Side-chain replacements in a nanobody against a DUF427 protein

The target is a DUF427 domain-containing protein from Spirochaetia: MAEHYAEIQKVEGPFRVEYNGNVLAESDYAMELQEYHPSYEFQPVYYLPDSALHKDEFQSNDHQTSCPIKGKAAYLDLKLDGETVENIAWTYPNPLESARELENTYAFDPAKKVKIFRNGEQITRWGIRKKS

The starting nanobody, numbered sequentially along its chain, is: EVQLVESGGGLVQPGGSLRLSCAASGFTLSKYMNSWVRQAPGKGLEWIGTIDQDGDTDYNPSLKSLVTISRDNSKNTLYLQMNSLRAEDTATYYCAAFPAETDDTSVPRGHYWGQGTTVTVSS

The two are predicted to dock like this:
């Protein structure tokens, strides 16, 4: 009845992720994770495939979080131009069955001052709204 | 490092009461929508209730008379009070923090969940 769940679908790009004018990732598509909640509208989260990342700048760390929908998240730091930005992106190396389509994909944290573009347009809205 | 840690679960008899805690570190809980959710064995995630940035609560109508959510901002901790517990309330209970609409650019888009704490209602 009052269930909280997620659905995942592949969506067309192009997608681009930038930090301080540096391109961190580019992809023709992303996996869109849309959460559903009885009372709230969730903004979707876009997960880019592993092949989209400019991997030389990223470094795995030992931080982990857990989600009962998606599983255990692992995190990446960005190391760029002598700067380290901790936990700039996350991934689910062994996602739960309901989220298996996120395997080998990465999402970026806009609070780390990344900019995420879809079709050349920056995604600037996030947060959760109460349903009308 | 962002973390949510639930505690207070355990075995309780039918008709009993229990208070769960969810301690947050690495971020300010009151900048997020905070929720309690539960998962009974073999079932999906059931929403219990949510407390917003201003402290206003919203509850699953089927549970509203049995639960109370509160937040102590000075301790960065979310609470779930449960009363008149029944066998069907046996579940793993999770706290979560979801980004609310804000112009504060320090609020991450990620959703944060605790590891869960198990409540067993059995005689």
């Amino acid at each position: 009845m009052a269930e909280h769940y997620a659905e995942i679908q592949k969506v067309e790009g192009p997608f681009r992720v930038e930090y301080n004018g540096n391109v961190l990732a580019e992809s023709d598509y992303a996996m869109e994770l849309q959460e559903y909640h009885p009372s709230y509208e969730f903004q979707p989260v876009y997960y880019l495939p592993d092949s989209a990342l400019h991997k030389d700048e990223f470094q795995s760390n030992d931080h982990q979080t857990s989600c009962p929908i998606k599983g255990k998240a692992a995190y990446l730091d960005l190391k760029l131009d002598g700067e380290t930005v901790e936990n700039i992106a996350w991934t689910y190396p062994n996602p739960l069955e309901s989220a298996r389509e996120l395997e080998n994909t990465y999402a970026f944290d806009p609070a780390k001052k990344v900019k995420i573009f879809r079709n050349g347009e920056q995604i600037t809205r996030w947060g959760i709204r109460k349903k009308s | 490092e962002v973390q949510l840690v639930e505690s207070g679960g355990g075995l309780v008899q039918p008709g009993g009461s229990l208070r769960l805690s969810c301690a947050a570190s690495g971020f300010t809980l009151s900048k997020y929508m905070n929720s309690w959710v539960r998962q009974a064995p073999g079932k999906g995630l059931e929403w219990i209730g949510t407390i917003d940035q201003d402290g206003d609560t919203d509850y699953n109508p089927s549970l509203k008379s049995l639960v109370t959510i509160s937040r102590d901002n000075s301790k960065n901790t979310l609470y779930l009070q449960m009363n008149s517990l029944r066998a069907e309330d046996t579940a793993t209970y999770y706290c979560a923090a979801f980004p609310a609409e804000t112009d504060d650019t320090s609020v991450p888009r990620g959703h944060y969940w605790g590891q869960g704490t198990t409540v067993t209602v059995s005689s």

All structures and binding effects described here are computed predictions, not experimental measurements.

1. Problem: How does R109P, in the binder's CDR3 loop, affect recognition of the target? Solution: Predicted recognition improves, and this variant becomes the current lead. Arginine rests against target Pro110 and Trp126; proline keeps both contacts and adds target Asp109. Nearby, binder Thr102 gains packing on target Trp126, binder Val107 a backbone hydrogen bond to that tryptophan, and binder Asp103 a salt bridge with target Arg125. Proline restricts the backbone, so it may hold the loop in a shape that suits this surface.

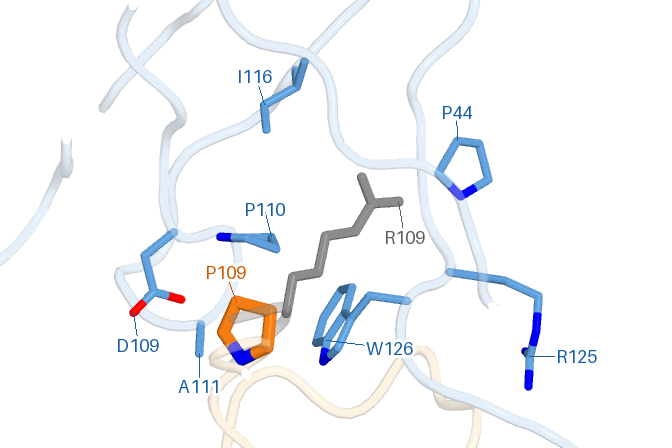
R109P, with the old side chain gray, the new one orange, and target residues including Asp109, Pro110 and Trp126 blue. These views use one predicted model apiece and draw its polar contacts as dashes; a bond that most other predictions lack is treated as absent in the text.

2. Problem: Does P99L, also in CDR3, compromise binding relative to the current lead? Solution: Yes, it is predicted to. Either residue makes a backbone hydrogen bond with target Ile128. However, the three contacts just gained by binder Thr102, Asp103 and Val107 disappear, while binder Pro109 picks up target Ala111. The proline at 99 probably helps shape the loop beyond it.

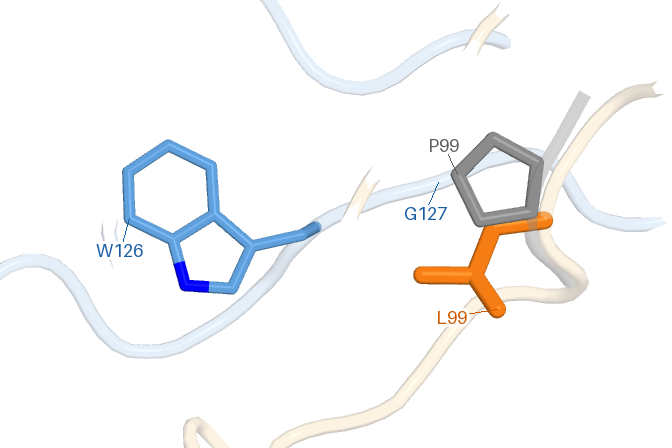
P99L, shown with target Trp126 and Gly127.

3. Problem: Would F98Q in CDR3 be a step backward for this binder? Solution: Yes, modelled binding worsens. Phenylalanine lies against target His4, Phe42 and Ile128, whereas glutamine keeps only Ile128. Binder Glu1 also loses its hydrogen bond to target His63. A flexible polar amide seems a poor substitute for a broad ring on this aromatic, largely nonpolar patch.

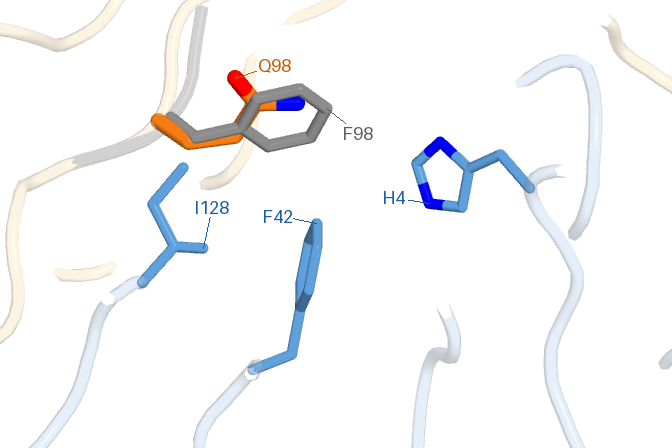
F98Q, shown with target His4, Phe42 and Ile128.

4. Problem: Is the CDR3 variant T102H better, worse or the same as the current lead? Solution: Worse, by prediction. The backbone hydrogen bond with target Trp126 survives, but histidine does not nestle against that residue as threonine does. The bonds from binder Asp103 to target Arg125 and from binder Val107 to target Trp126 also go. Threonine's compact, branched shape may help seat this whole stretch.

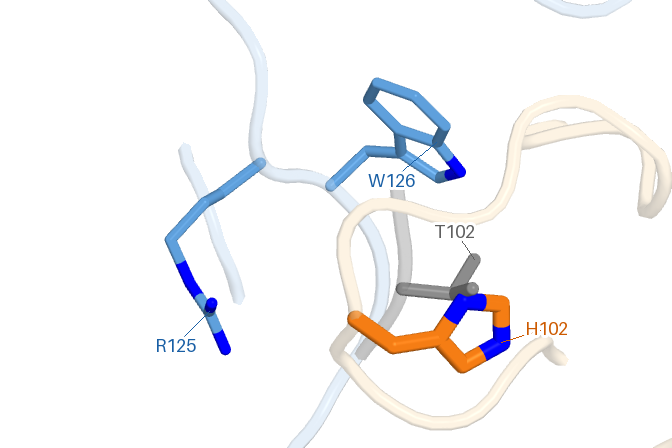
T102H beside target Arg125 and Trp126.

5. Problem: What does H111T, late in CDR3, do to recognition? Solution: Predicted recognition suffers greatly. Histidine hydrogen-bonds to target Glu35 and leans on target Phe42, while threonine makes no lasting target contact. Binder Asp103 also loses its salt bridge to target Arg125. The imidazole ring apparently supplies both a flat face and a hydrogen-bond donor at a distance threonine cannot span.

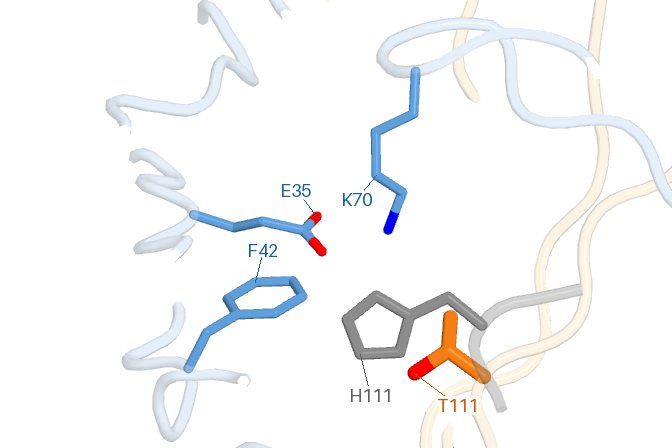
H111T, shown with target Glu35, Phe42 and Lys70.

6. Problem: Does M33I, in CDR1, compromise binding? Solution: No, it is a predicted improvement, and the current lead becomes R109P+M33I. Both side chains touch target Tyr40 and Ile128, so the differences lie elsewhere. Binder Trp47 gains packing on target Ala2 and a hydrogen bond to target His37, and binder Asp58 trades a salt bridge with target Lys130 for a hydrogen bond to target Ser39. Binder Glu1 loses its bond to target His63, and binder Leu45 its packing on target His4. The stiffer isoleucine may adjust how the binder sits, though this mixed exchange gives no clear cause.

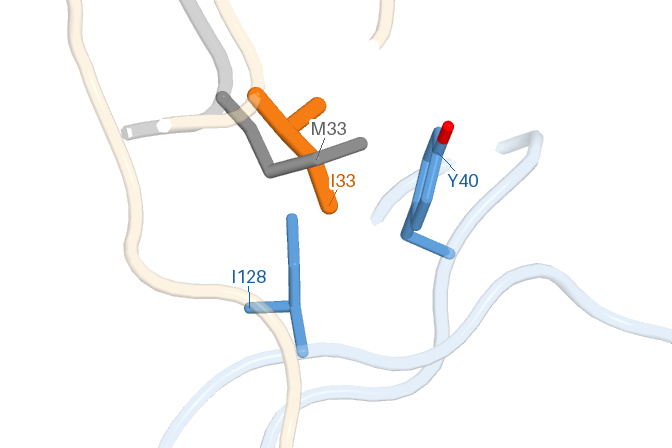
M33I beside target Tyr40 and Ile128.

7. Problem: Would G110M in CDR3 be a step backward? Solution: No, the prediction is more like standing still, and glycine stays. Glycine has no persistent target contact, whereas methionine reaches target Tyr75, and binder Asp58 regains its salt bridge with target Lys130. Added contacts therefore need not improve a design; the cost of ordering a long side chain may offset them.

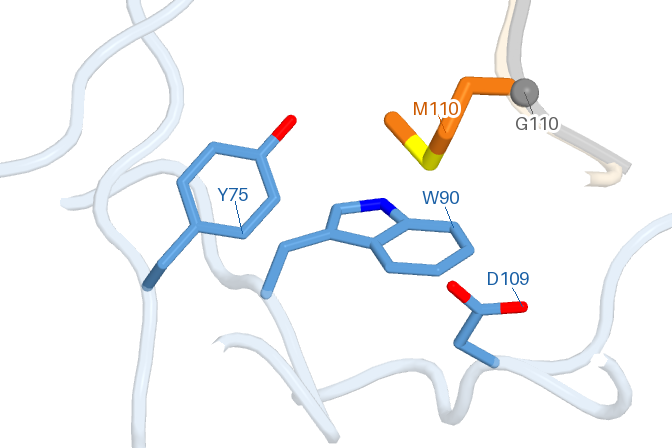
G110M, shown with target Tyr75, Trp90 and Asp109.

8. Problem: Is the CDR1 variant Y32R better, worse or the same for binding? Solution: Better, as computed, so the current lead becomes R109P+M33I+Y32R. Neither tyrosine nor arginine holds a contact with the target. The salt bridge from binder Asp58 to target Lys130 returns, but it also returns with G110M, without benefit. The contacts do not explain this gain.

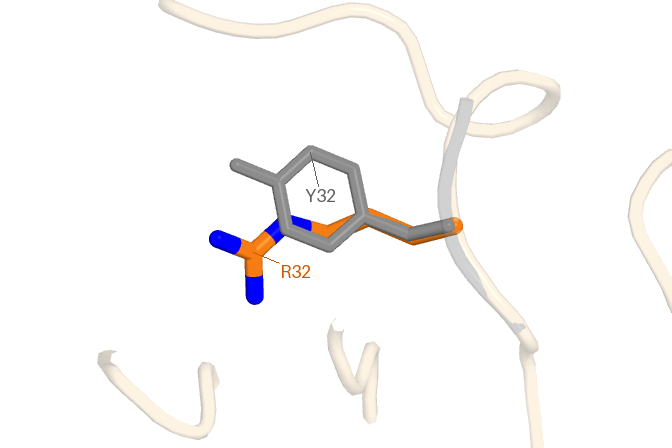
Y32R, with no target residue near enough to be drawn.

9. Problem: How does F98T in CDR3 change recognition of the target? Solution: Modelled recognition suffers severely. Like glutamine, threonine keeps target Ile128 but gives up His4 and Phe42, and a new contact between binder Asn60 and target Ala2 does not compensate. Both replacements suggest that this position needs a ring wide enough to bridge the patch.

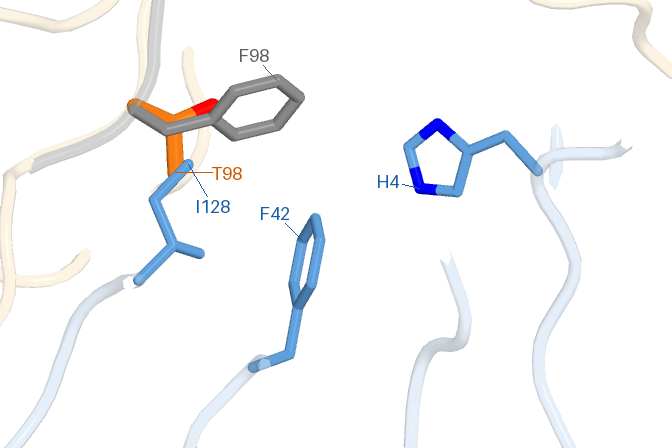
F98T, shown with target His4, Phe42 and Ile128.

10. Problem: Does H111E in CDR3 compromise binding relative to the current lead? Solution: Yes, predicted binding weakens. Glutamate forms a salt bridge with target Lys70, but forfeits histidine's hydrogen bond to target Glu35 and its contact with target Phe42. It also places a negative charge beside Glu35. Repulsion and lost packing plausibly outweigh the new ion pair.

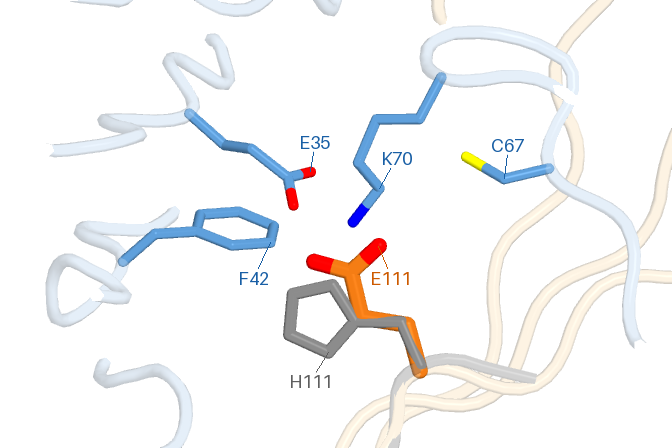
H111E, shown with target Glu35, Phe42, Cys67 and Lys70.

11. Problem: Would V107T in CDR3 set this binder back? Solution: Yes, binding is expected to worsen. Valine's backbone hydrogen bond to target Trp126 is lost, and threonine only grazes target Ala111 and Trp126. Binder Asp58 also parts from target Lys130. The two side chains are similar in shape, so exchanging a methyl for a hydroxyl may shift the local backbone.

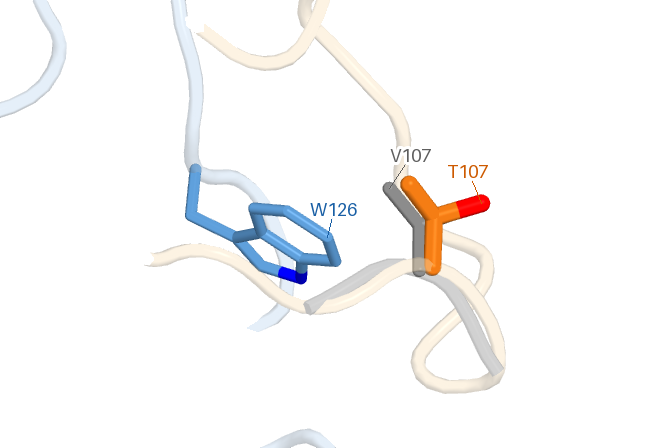
V107T beside target Trp126.

12. Problem: Is the CDR3 variant T102S better, worse or the same as the current lead? Solution: Worse, in the model. Serine retains the backbone hydrogen bond with target Trp126 but not the packing, and binder Asp103 and Val107 again lose their bonds to the target. Since the larger histidine and smaller serine shed the same contacts, threonine's particular fit, including its methyl group, probably matters.

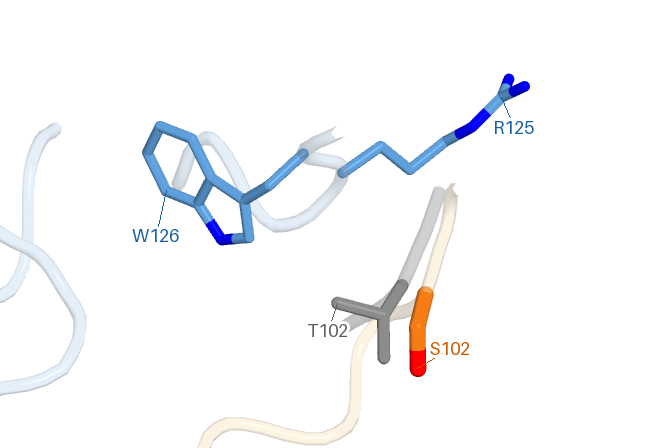
T102S beside target Arg125 and Trp126.

13. Problem: What effect does E101Y in CDR3 have on recognition? Solution: Predicted recognition suffers. Glutamate forms salt bridges with target Arg125 and Arg129 and a hydrogen bond to target Gln43. Tyrosine still lies against all three, keeps the backbone bond with target Ile128 and hydrogen-bonds to Arg125, but it has no charge to offer. Binder Pro99 gains contact with target Gly127, and binder Thr105 with target Pro110 and Ala111, while binder Thr102, Asp103 and Val107 each lose a contact. The paired arginines appear to prefer an acidic partner.

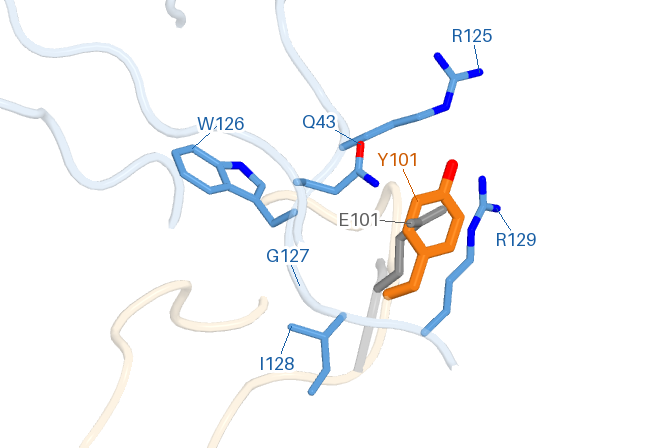
E101Y among target residues including Gln43, Arg125, Ile128 and Arg129.

14. Problem: Does P108H in CDR3 compromise binding? Solution: Yes, according to the prediction. Proline only brushes target Trp126, whereas histidine makes a hydrogen bond to target Asp109, so contacts alone do not account for the decline. Proline's restraint on the loop may be worth more than the added bond.

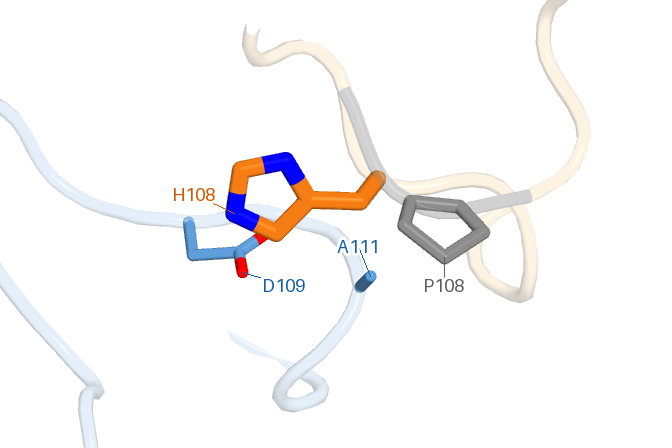
P108H, shown with target Asp109 and Ala111.

15. Problem: Would H111S in CDR3 be a step backward? Solution: Yes, computed binding worsens. Serine engages neither target Glu35 nor Phe42 and finds no stable alternative. As with threonine, a short hydroxyl side chain seems unable to stand in for the ring.

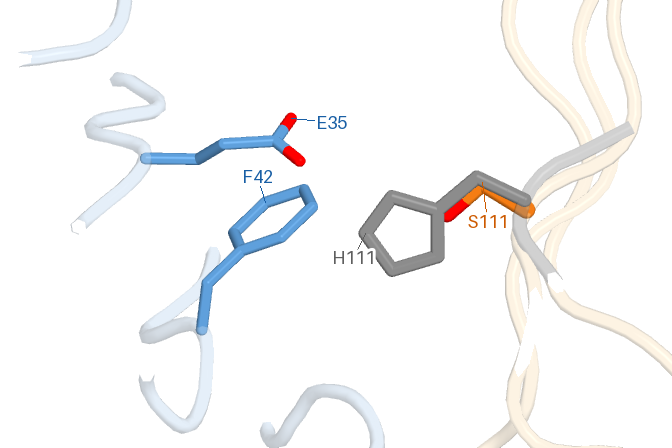
H111S beside target Glu35 and Phe42.

The best design overall is R109P+M33I+Y32R, predicted to bind far better than the start, with a confidently modelled interface: EVQLVESGGGLVQPGGSLRLSCAASGFTLSKRINSWVRQAPGKGLEWIGTIDQDGDTDYNPSLKSLVTISRDNSKNTLYLQMNSLRAEDTATYYCAAFPAETDDTSVPPGHYWGQGTTVTVSS

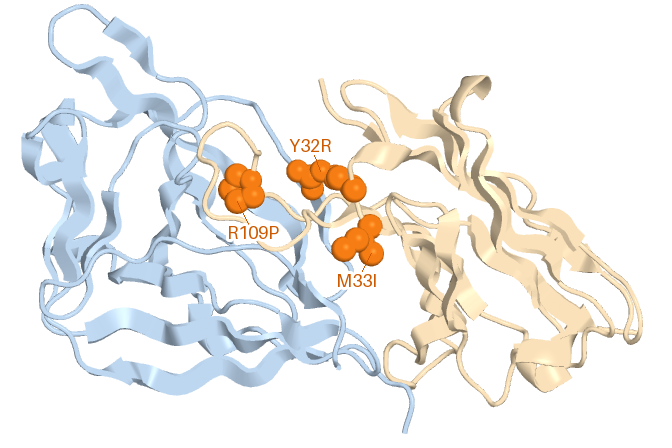
The final complex, with the target pale blue, the binder pale orange and the side chains that differ from the start as orange spheres.

What, then, does this target want from a binder? The predictions favor an aromatic Phe98 against target His4, Phe42 and Ile128, a His111 that serves both target Glu35 and Phe42, and acidic Glu101 and Asp103 facing the target's Arg125 and Arg129 patch. Around target Trp126 they favor binder Thr102 and Val107, in a loop probably steadied by prolines at 99, 108 and 109. In CDR1 they prefer Ile33 against target Tyr40 and Ile128, and Arg32 for reasons that remain unclear.

Binder Leu45, Trp47, Tyr94 and Trp113 in the framework, with Thr50 and Asp58 in CDR2, also carry the modelled interface, although no variant tests them. The predictions argue against removing the rings at binder positions 98 and 111, putting an acid beside target Glu35, resizing binder Thr102, or trading the loop's prolines for more flexible residues.